User: I want to understand a site on a thioredoxin domain-containing protein. It sets a mixed chemical problem: exposed tryptophans and prolines want nonpolar, preferably flat partners, yet acidic and basic side chains sit among them and need matching charges. A binder has to satisfy both at once. These are the two chains.

Target sequence: MNRVLFLLLPFLFLACSREVPNQFSKEALHDVFITTQKKNIEFKEILSKYKGKKILISVWASWCPDCIEALPEEEKLQQEFKDVIYLHLSLDRSFDSWLKGIKRLEVKGEHYLIQSGWKGAFGNFLNLGWIPRYMVINEKGKIVLFKATRPTDKLIKQSLEK

Starting binder, a minibinder of 85 residues: DEVFERLRRYFARDFREIYRRHGRELYAIFRDFARRKRLRFNFAGFLDEFGFDEEYAQIRAFFLRRFRRDRELAAAALAQLERSQ

In silico complex, binder last:
């Protein structure tokens, strides 16, 4: 009167899954960014500025080869979806190299510097470990695409079309 | 390919140290190769040092991708690593 229940127990006790967020955390919303005029601005104010529009977020840096190689495909998205805010959030370590990078690479759209870097509140919320990193925010300010790493990811276009 | 595999083994052990010692020369080798081959290359934001492991991982992946594709480039890089060790 012995069943083999012993062999089926070990692997189901720890289901650690992180749900994909649809809203930014309070900490991320209060993270401080820098404008191209070298002024401080909280992330929530950046989002408020573009309220009512879809936003494609690109986290990048001017030193990042994969980010630079992605720019032609990002420009194709900008030509296809003209009523979208193209929001470039940079991990450049200096204001000067950031501005020079924008000019040298002719990166079009809206630009802010992530003052807190990879491991500040914004970066931690994204679980940021690779750039370029894409997110899509809908007209209501909800995150509808939390993570993509290529500008050609079909989920980007699908999120912008909805 | 023997040259690429030797480079891959160098980079697998301690890329941060490889980058500290050789990063500028590796970038220069790649830049000069791109000029000779008339490859489009707009990468003027090279940093001599990084503060995060993620940044080193980005540069490591970039170098290995390029060396895998271009044997002449890989041979020049390997010569640099072995000459300066």
């Amino acid at each position: 009167m012995n069943r083999v229940l012993f062999l089926l127990l070990p692997f189901l006790f720890l289901a650690c899954s992180r749900e994909v967020p649809n809203q930014f955390s309070k900490e991320a919303l209060h993270d401080v960014f820098i404008t191209t005029q070298k002024k401080n601005i909280e992330f929530k104010e950046i989002l408020s500025k573009y309220k009512g529009k879809k936003i494609l977020i690109s986290v990048w840096a001017s030193w990042c080869p994969d980010c630079i190689e992605a720019l032609p495909e990002e420009e194709k998205l900008q030509q296809e979806f003209k009523d979208v805010i193209y929001l470039h959030l940079s991990l450049d370590r200096s204001f000067d190299s950031w501005l020079k990078g924008i000019k040298r690479l002719e990166v079009k759209g809206e630009h802010y510097l992530i003052q807190s870097g990879w491991k500040g509140a914004f970066g931690n919320f994204l679980n940021l470990g690779w750039i370029p990193r894409y997110m899509v925010i809908n007209e209501k300010g909800k995150i509808v695409l939390f993570k993509a790493t290529r500008p050609t990811d079909k989920l980007i276009k699908q999120s912008l079309e909805k | 390919d023997e040259v690429f595999e030797r480079l891959r083994r160098y980079f697998a052990r301690d890329f941060r140290e490889i980058y500290r010692r050789h990063g500028r020369e590796l970038y220069a080798i790649f830049r000069d190769f791109a000029r000779r081959k008339r490859l489009r290359f707009n990468f003027a934001g090279f940093l001599d040092e990084f503060g995060f492991d993620e940044e080193y991982a980005q540069i490591r992946a970039f170098f290995l991708r390029r060396f895998r594709r271009d044997r002449e480039l890989a041979a020049a890089a390997l010569a640099q690593l072995e000459r300066s060790q």

What does the starting interface look like?

Reply: Everything here is computed, not measured: models generated the complexes, and the effects on binding were predicted by scoring those interfaces. The target's Trp63-Cys64-Pro65-Asp66-Cys67 stretch is the Trp-Cys-X-X-Cys motif typical of thioredoxin-fold proteins. In the starting model, a binder loop lays Phe43 against the target's Pro65, and Leu47 and Phe50 against its Trp63. The binder's third helix adds Glu55, hydrogen-bonded to Trp118, and Gln58, whose side chain hydrogen-bonds to the backbone of Ile131. Further along that helix, Phe62 covers Pro65, while Arg65 and Arg66 form salt bridges with Asp66 and Glu69.

User: Start with the binder's loop. What does G45P do?

Reply: The variant ranks level with the starting design, so the mutation is not carried forward. Gly45 only grazes the target's Ser62, Trp63 and Arg104, and Pro45 keeps just a light touch on Arg104. Proline brings a little more nonpolar surface, but here it gains no firm contact, which may be why nothing changes.

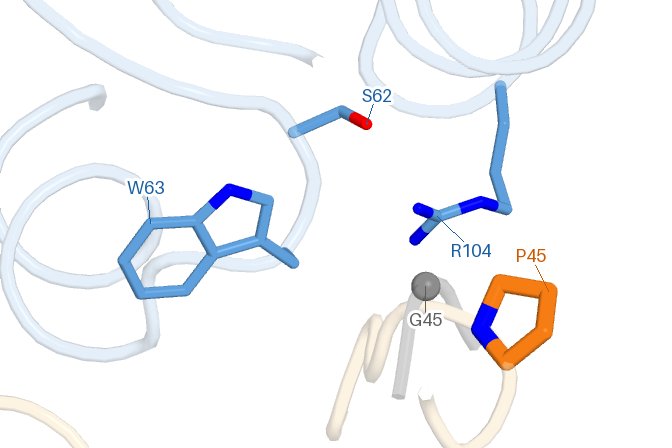
Close-up of G45P, with the old side chain in gray, the new one in orange and the target's Ser62, Trp63 and Arg104 in blue. In every panel, a dashed line is a polar contact in that particular model; the discussion ignores those that don't recur across predictions.

User: And A44L, one position earlier in the loop?

Reply: It ranks far worse than the starting design, which remains the running best. Ala44 has only a slight brush with the target's Arg104. With Leu44 the prediction does not settle on a binding mode, so there are no new contacts to read. The lost contact is too small to explain so large a drop.

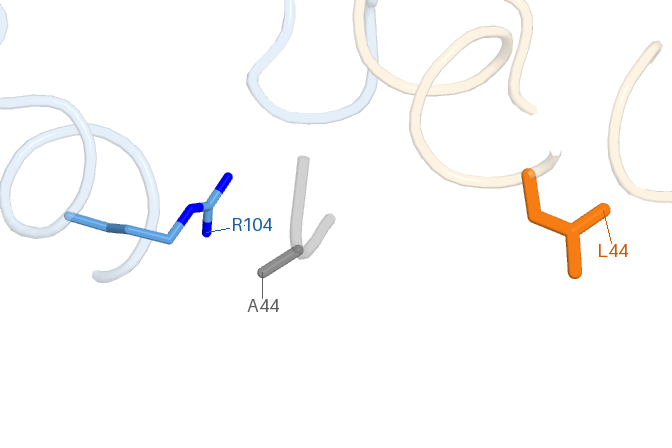
Close-up of A44L, the variant laid onto the earlier design's pose, with the target's Arg104.

User: Moving to the third helix, how does A61S fare?

Reply: A61S is predicted to strengthen binding and becomes the running best. Ala61 makes only marginal contact with the target's Trp130, whereas Ser61 rests firmly against it. The likely reason is modest: serine is slightly larger than alanine, still small enough to sit beside a bulky ring, and reaches a little more of it.

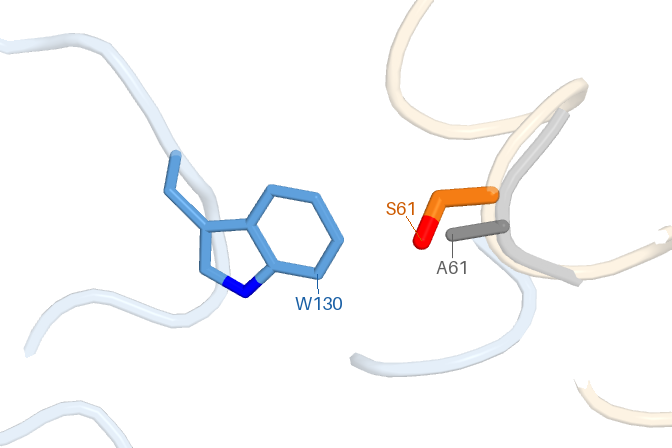
Close-up of A61S, with the target's Trp130.

User: With Ser61 in place, what about F62E next to it?

Reply: This variant scores far below the running best and is dropped. Phe62 lies against the target's Pro65; with Glu62, the model no longer places the binder reliably. Glutamate has no aromatic ring to offer the proline, which probably accounts for much of the loss.

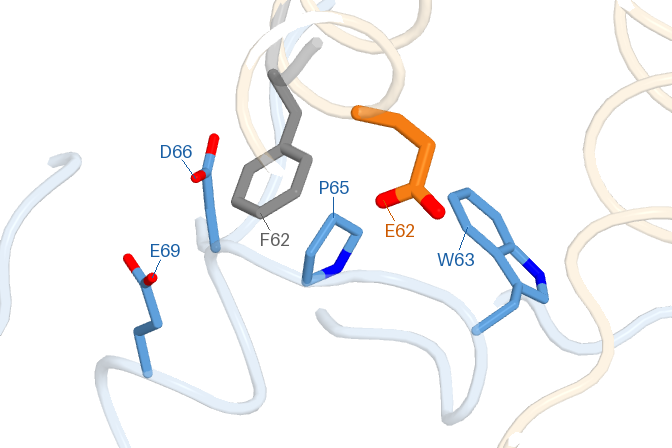
Close-up of F62E, with the target's Trp63, Pro65, Asp66 and Glu69.

User: What if that position stays nonpolar, as in F62I?

Reply: Binding is again predicted to weaken greatly, and Phe62 stays. Isoleucine is greasy but not aromatic, and the contact with the target's Pro65 can't be confirmed because no dependable pose emerges. Being nonpolar is evidently not enough here; the inference is that the flat ring itself matters.

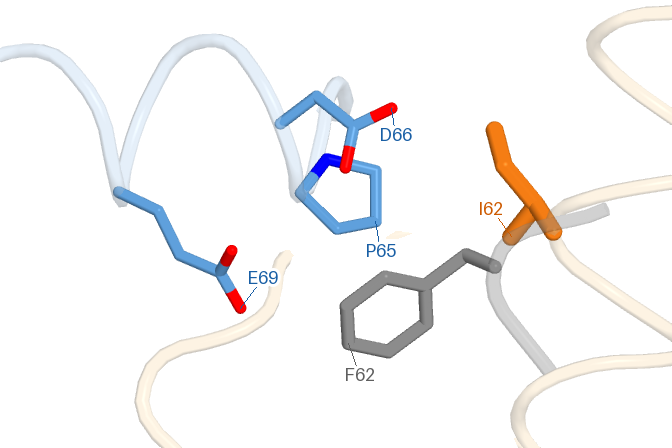
Close-up of F62I, with the target's Pro65, Asp66 and Glu69.

User: Does pairing E49D+F62E change the picture?

Reply: No: the pair ranks far worse than the running best, and neither mutation is kept. Glu49, in the loop, has no lasting contact with the target, while Phe62 loses its place on Pro65 and the predicted interface falls apart. F62E alone already does that much damage, so this variant says nothing clear about E49D, a swap that keeps the negative charge on a shorter side chain.

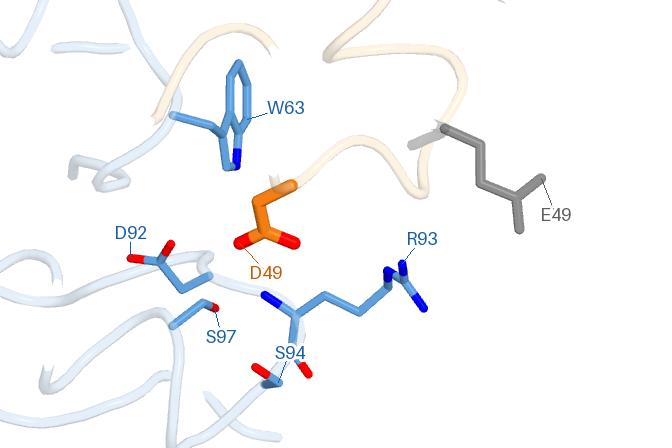
Close-up of E49D, the variant laid onto the earlier design's pose, with the target's Trp63, Asp92, Arg93, Ser94 and Ser97.

User: The helix also carries two neighbouring glutamates. What does E54L+E55S do?

Reply: It falls far below the running best, so both glutamates remain. Glu54 makes a salt bridge with the target's Lys119 and touches Trp118 and Gly129; Glu55 lies against Trp63 and Trp118 and hydrogen-bonds to Trp118. The model gives no trustworthy replacement for these contacts. Losing two negative charges, one of them paired with a lysine, is a plausible cause, but the pair can't show which mutation matters more.

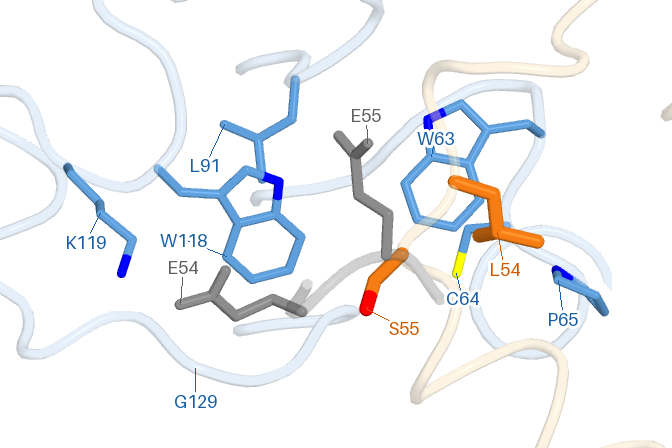
Close-up of E54L+E55S, the variant laid onto the earlier design's pose, with the target's Trp63, Cys64, Pro65, Leu91, Trp118, Lys119 and Gly129.

User: Among all those tryptophans, how does an aromatic do in Q58Y?

Reply: It ranks worse than the running best, though the interface survives. Gln58 touches the target's Trp63, Trp130 and Ile131, and its side chain hydrogen-bonds to Ile131's backbone. Tyr58 leaves Ile131 for Cys64, Pro65 and Asp66, with new hydrogen bonds to Asp66, while the binder's Ile59 loses its contact with Pro65. The bulkier ring probably displaces its neighbours, and the new bonds don't make up for it. Gln58 stays.

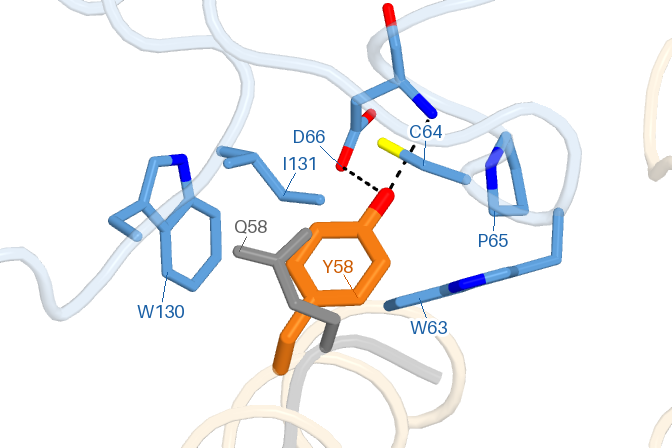
Close-up of Q58Y, with the target's Trp63, Cys64, Pro65, Asp66, Trp130 and Ile131.

User: Back in the loop, what about F43N+A44P?

Reply: Predicted binding weakens, and the running best is unchanged. Phe43 gives up its contact with the target's Pro65, and Asn43 instead makes a hydrogen bond from its backbone to Arg104. Ala44 sits against Trp63; Pro44 shifts to Pro65. Polar asparagine is a poor stand-in for a ring on a proline, which may explain the loss, though the two mutations can't be separated.

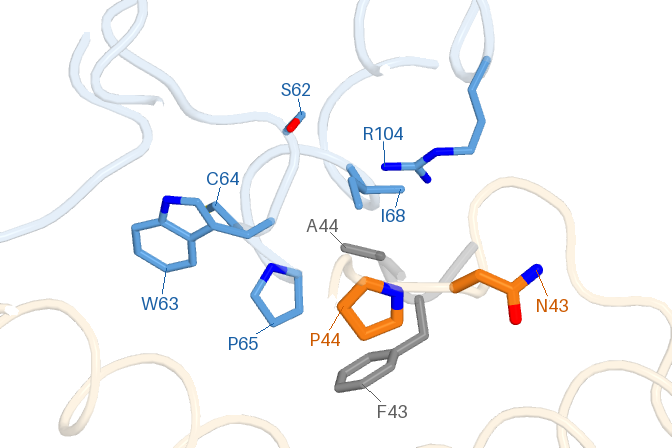
Close-up of F43N+A44P, with the target's Ser62, Trp63, Cys64, Pro65, Ile68 and Arg104.

User: Can one of the glutamates be tested alone, with E55N?

Reply: Yes, and the variant scores far below the running best, so Glu55 is retained. Its contacts with the target's Trp63 and Trp118, including the hydrogen bond to Trp118, have no reliable counterpart once asparagine is there. Asparagine is polar too, but shorter and uncharged, so reach, charge or both may be what is missing. This single mutation shows that Glu55 matters in its own right.

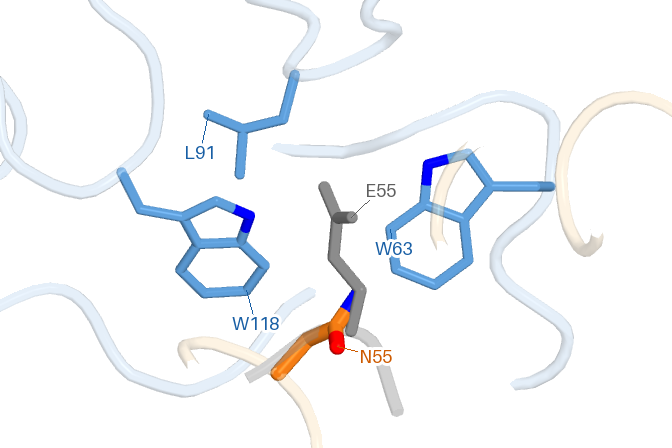
Close-up of E55N, with the target's Trp63, Leu91 and Trp118.

User: What happens with more aromatic surface, Y27F+N42F?

Reply: The variant ranks far worse and is set aside. Tyr27, in the binder's second helix, has no steady contact with the target, and Asn42, in the loop, only skims Ile68. Neither loss accounts for the collapse of the predicted pose, and the pair doesn't reveal which mutation causes it.

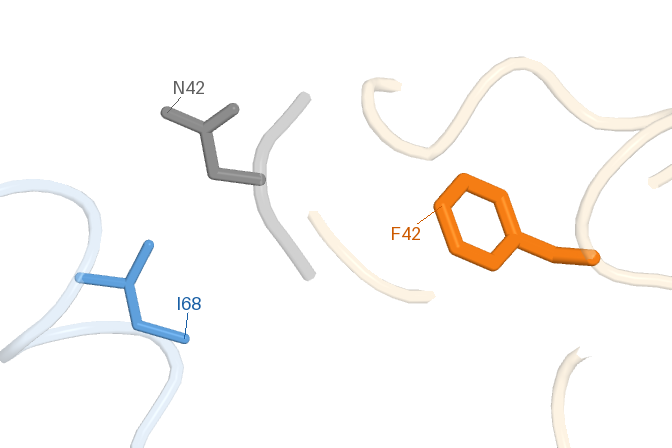
Close-up of N42F, the variant laid onto the earlier design's pose, with the target's Ile68.

User: Is G45P worth asking about again, now that Ser61 is present?

Reply: It now ranks better than the running best and is carried forward alongside A61S. Gly45 merely grazes the target's Arg104, while Pro45 sits squarely against it, and the backbone of the binder's Glu49 gains a hydrogen bond to Arg93. Proline's extra nonpolar surface and stiffness may help here. Why the same mutation made no difference in the starting design isn't clear from the contacts.

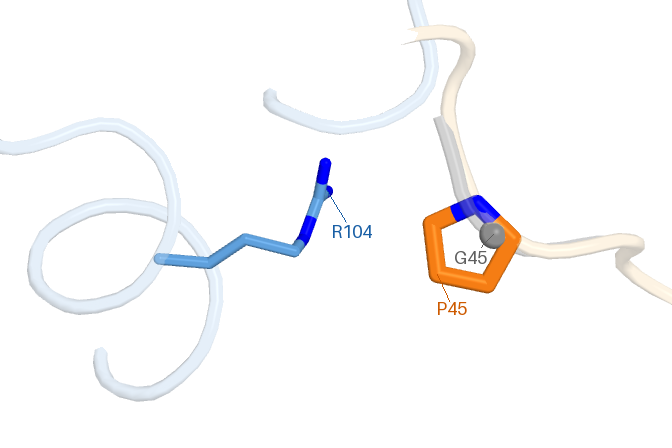
Close-up of G45P in the Ser61 background, with the target's Arg104.

User: And N42K+A44L on top of that?

Reply: The pair is predicted to strengthen binding, and both mutations join the running best. Leu44 moves from alanine's spot on the target's Trp63 to Pro65 and Ile68, a nonpolar match that probably helps. Pro45 now reaches Trp63 and Phe41 reaches Glu69, though Phe52 loses Lys119 and Gln58 loses Trp63. Lys42 gives up Asn42's faint touches and has no steady contact of its own. A44L failed alone in the starting design, but the background has changed as well, so the gain can't be credited to either mutation.

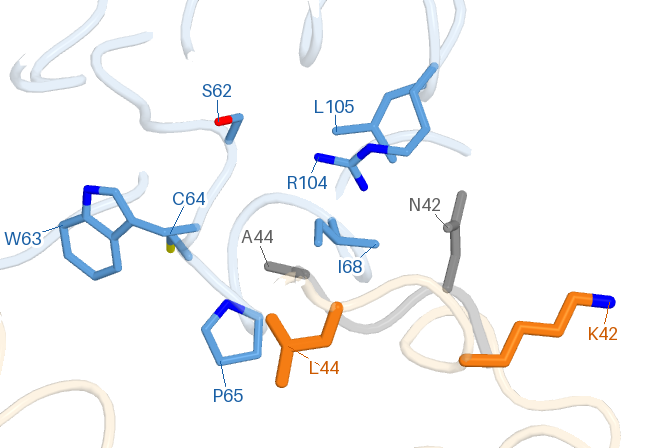
Close-up of N42K+A44L, with the target's Ser62, Trp63, Cys64, Pro65, Ile68, Arg104 and Leu105.

User: Then how does a small polar residue do at that spot, L44S?

Reply: It ranks below the running best, so Leu44 stays. Ser44 touches the target's Trp63 and its side chain hydrogen-bonds to that residue's backbone, but leucine's contacts with Pro65 and Ile68 are gone. Gln58 regains Trp63 while Pro45 loses it. The likely reading is that one hydrogen bond doesn't repay the lost nonpolar surface.

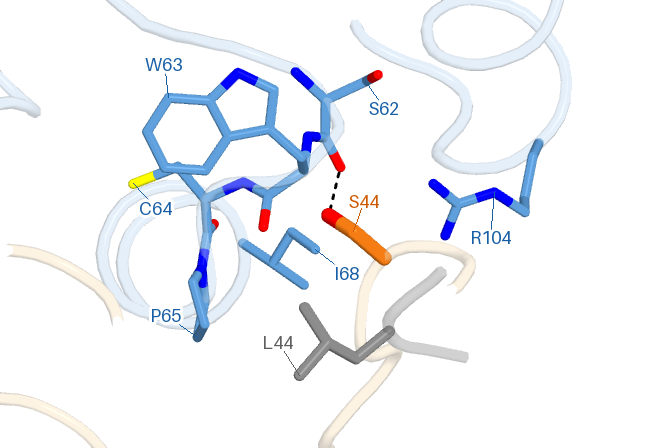
Close-up of L44S, with the target's Ser62, Trp63, Cys64, Pro65, Ile68 and Arg104.

User: What about a smaller side chain on the helix, F62T?

Reply: Predicted binding drops sharply, and Phe62 is kept. Thr62 still meets the target's Pro65, but the whole pose shifts: Arg40 loses Pro72 and Pro45 loses Trp63, while Phe43 gains Pro65. Threonine is smaller and has no ring, so it probably can't hold the binder in the same place.

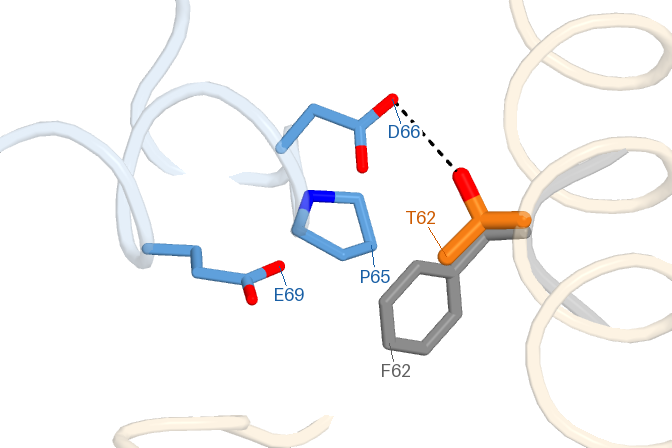
Close-up of F62T, with the target's Pro65, Asp66 and Glu69.

User: And P45Q, in the loop?

Reply: The variant falls far below the running best, and Pro45 remains. Pro45 touches the target's Ser62, Trp63 and Arg104; with Gln45 the predicted placement is no longer dependable. Glutamine is polar and flexible where proline is nonpolar and stiff, a likely handicap beside a tryptophan.

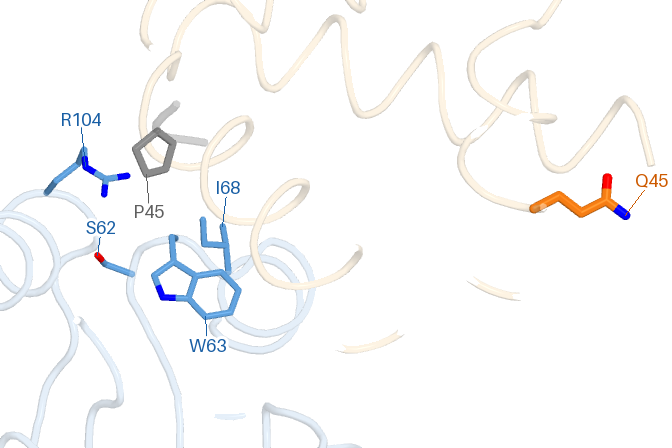
Close-up of P45Q, the variant laid onto the earlier design's pose, with the target's Ser62, Trp63, Ile68 and Arg104.

User: How does a positive charge do in Q58R?

Reply: It ranks far worse, and Gln58 stays. Gln58 touches the target's Trp130 and Ile131 and hydrogen-bonds through its side chain to Ile131's backbone; the arginine variant yields no settled interface. Arginine is longer and charged, so it probably can't take over glutamine's compact, neutral role.

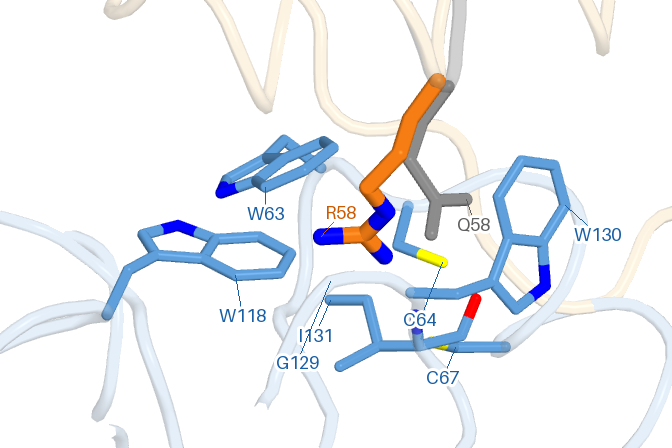
Close-up of Q58R, the variant laid onto the earlier design's pose, with the target's Trp63, Cys64, Cys67, Trp118, Gly129, Trp130 and Ile131.

User: Which design stands as the best, then?

Reply: The one carrying N42K+A44L+G45P+A61S. It ranks far better than the starting design, and its interface is predicted with confidence, though whether it binds in reality is unknown.

Best design: DEVFERLRRYFARDFREIYRRHGRELYAIFRDFARRKRLRFKFLPFLDEFGFDEEYAQIRSFFLRRFRRDRELAAAALAQLERSQ

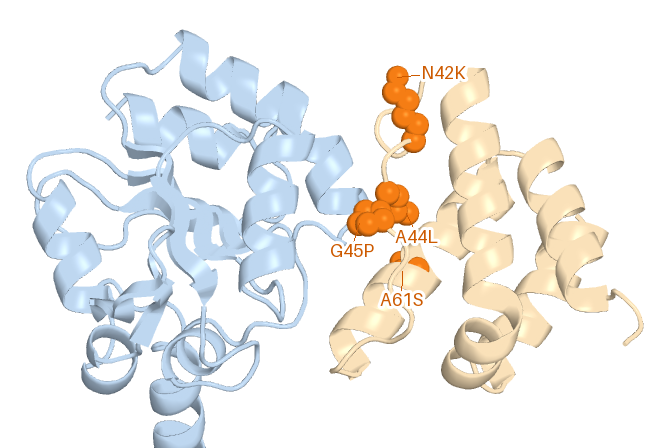
The whole final complex, target in pale blue and binder in pale orange, with the side chains that differ from the start as orange spheres.

User: So what does this target want from a binder?

Reply: The predictions favor a nonpolar loop beside a helix that mixes aromatic, polar and charged residues. In the loop, they favor proline at 45, against the target's Trp63 and Arg104, and disfavor glutamine. Leucine at 44 suits Pro65 and Ile68 better than serine does, but only in the improved background; what Lys42 adds is unresolved. Leu47 and Phe50 cover Trp63 throughout, though neither was varied.

On the helix, position 62 calls for phenylalanine against Pro65: glutamate, isoleucine and threonine all fare far worse. Position 55 needs glutamate beside Trp63 and Trp118, since asparagine fails there. Position 58 favors glutamine, which reaches Ile131's backbone, over tyrosine or arginine. Serine at 61 improves on alanine beside Trp130. Glu54 pairs with Lys119, Arg65 with Asp66 and Arg66 with Glu69; these charge matches make sense, but none was tested alone.

What to avoid is trading a well-matched side chain for one that is merely greasy, merely aromatic or merely able to hydrogen-bond. It also pays to retest a mutation when its surroundings change, as G45P shows.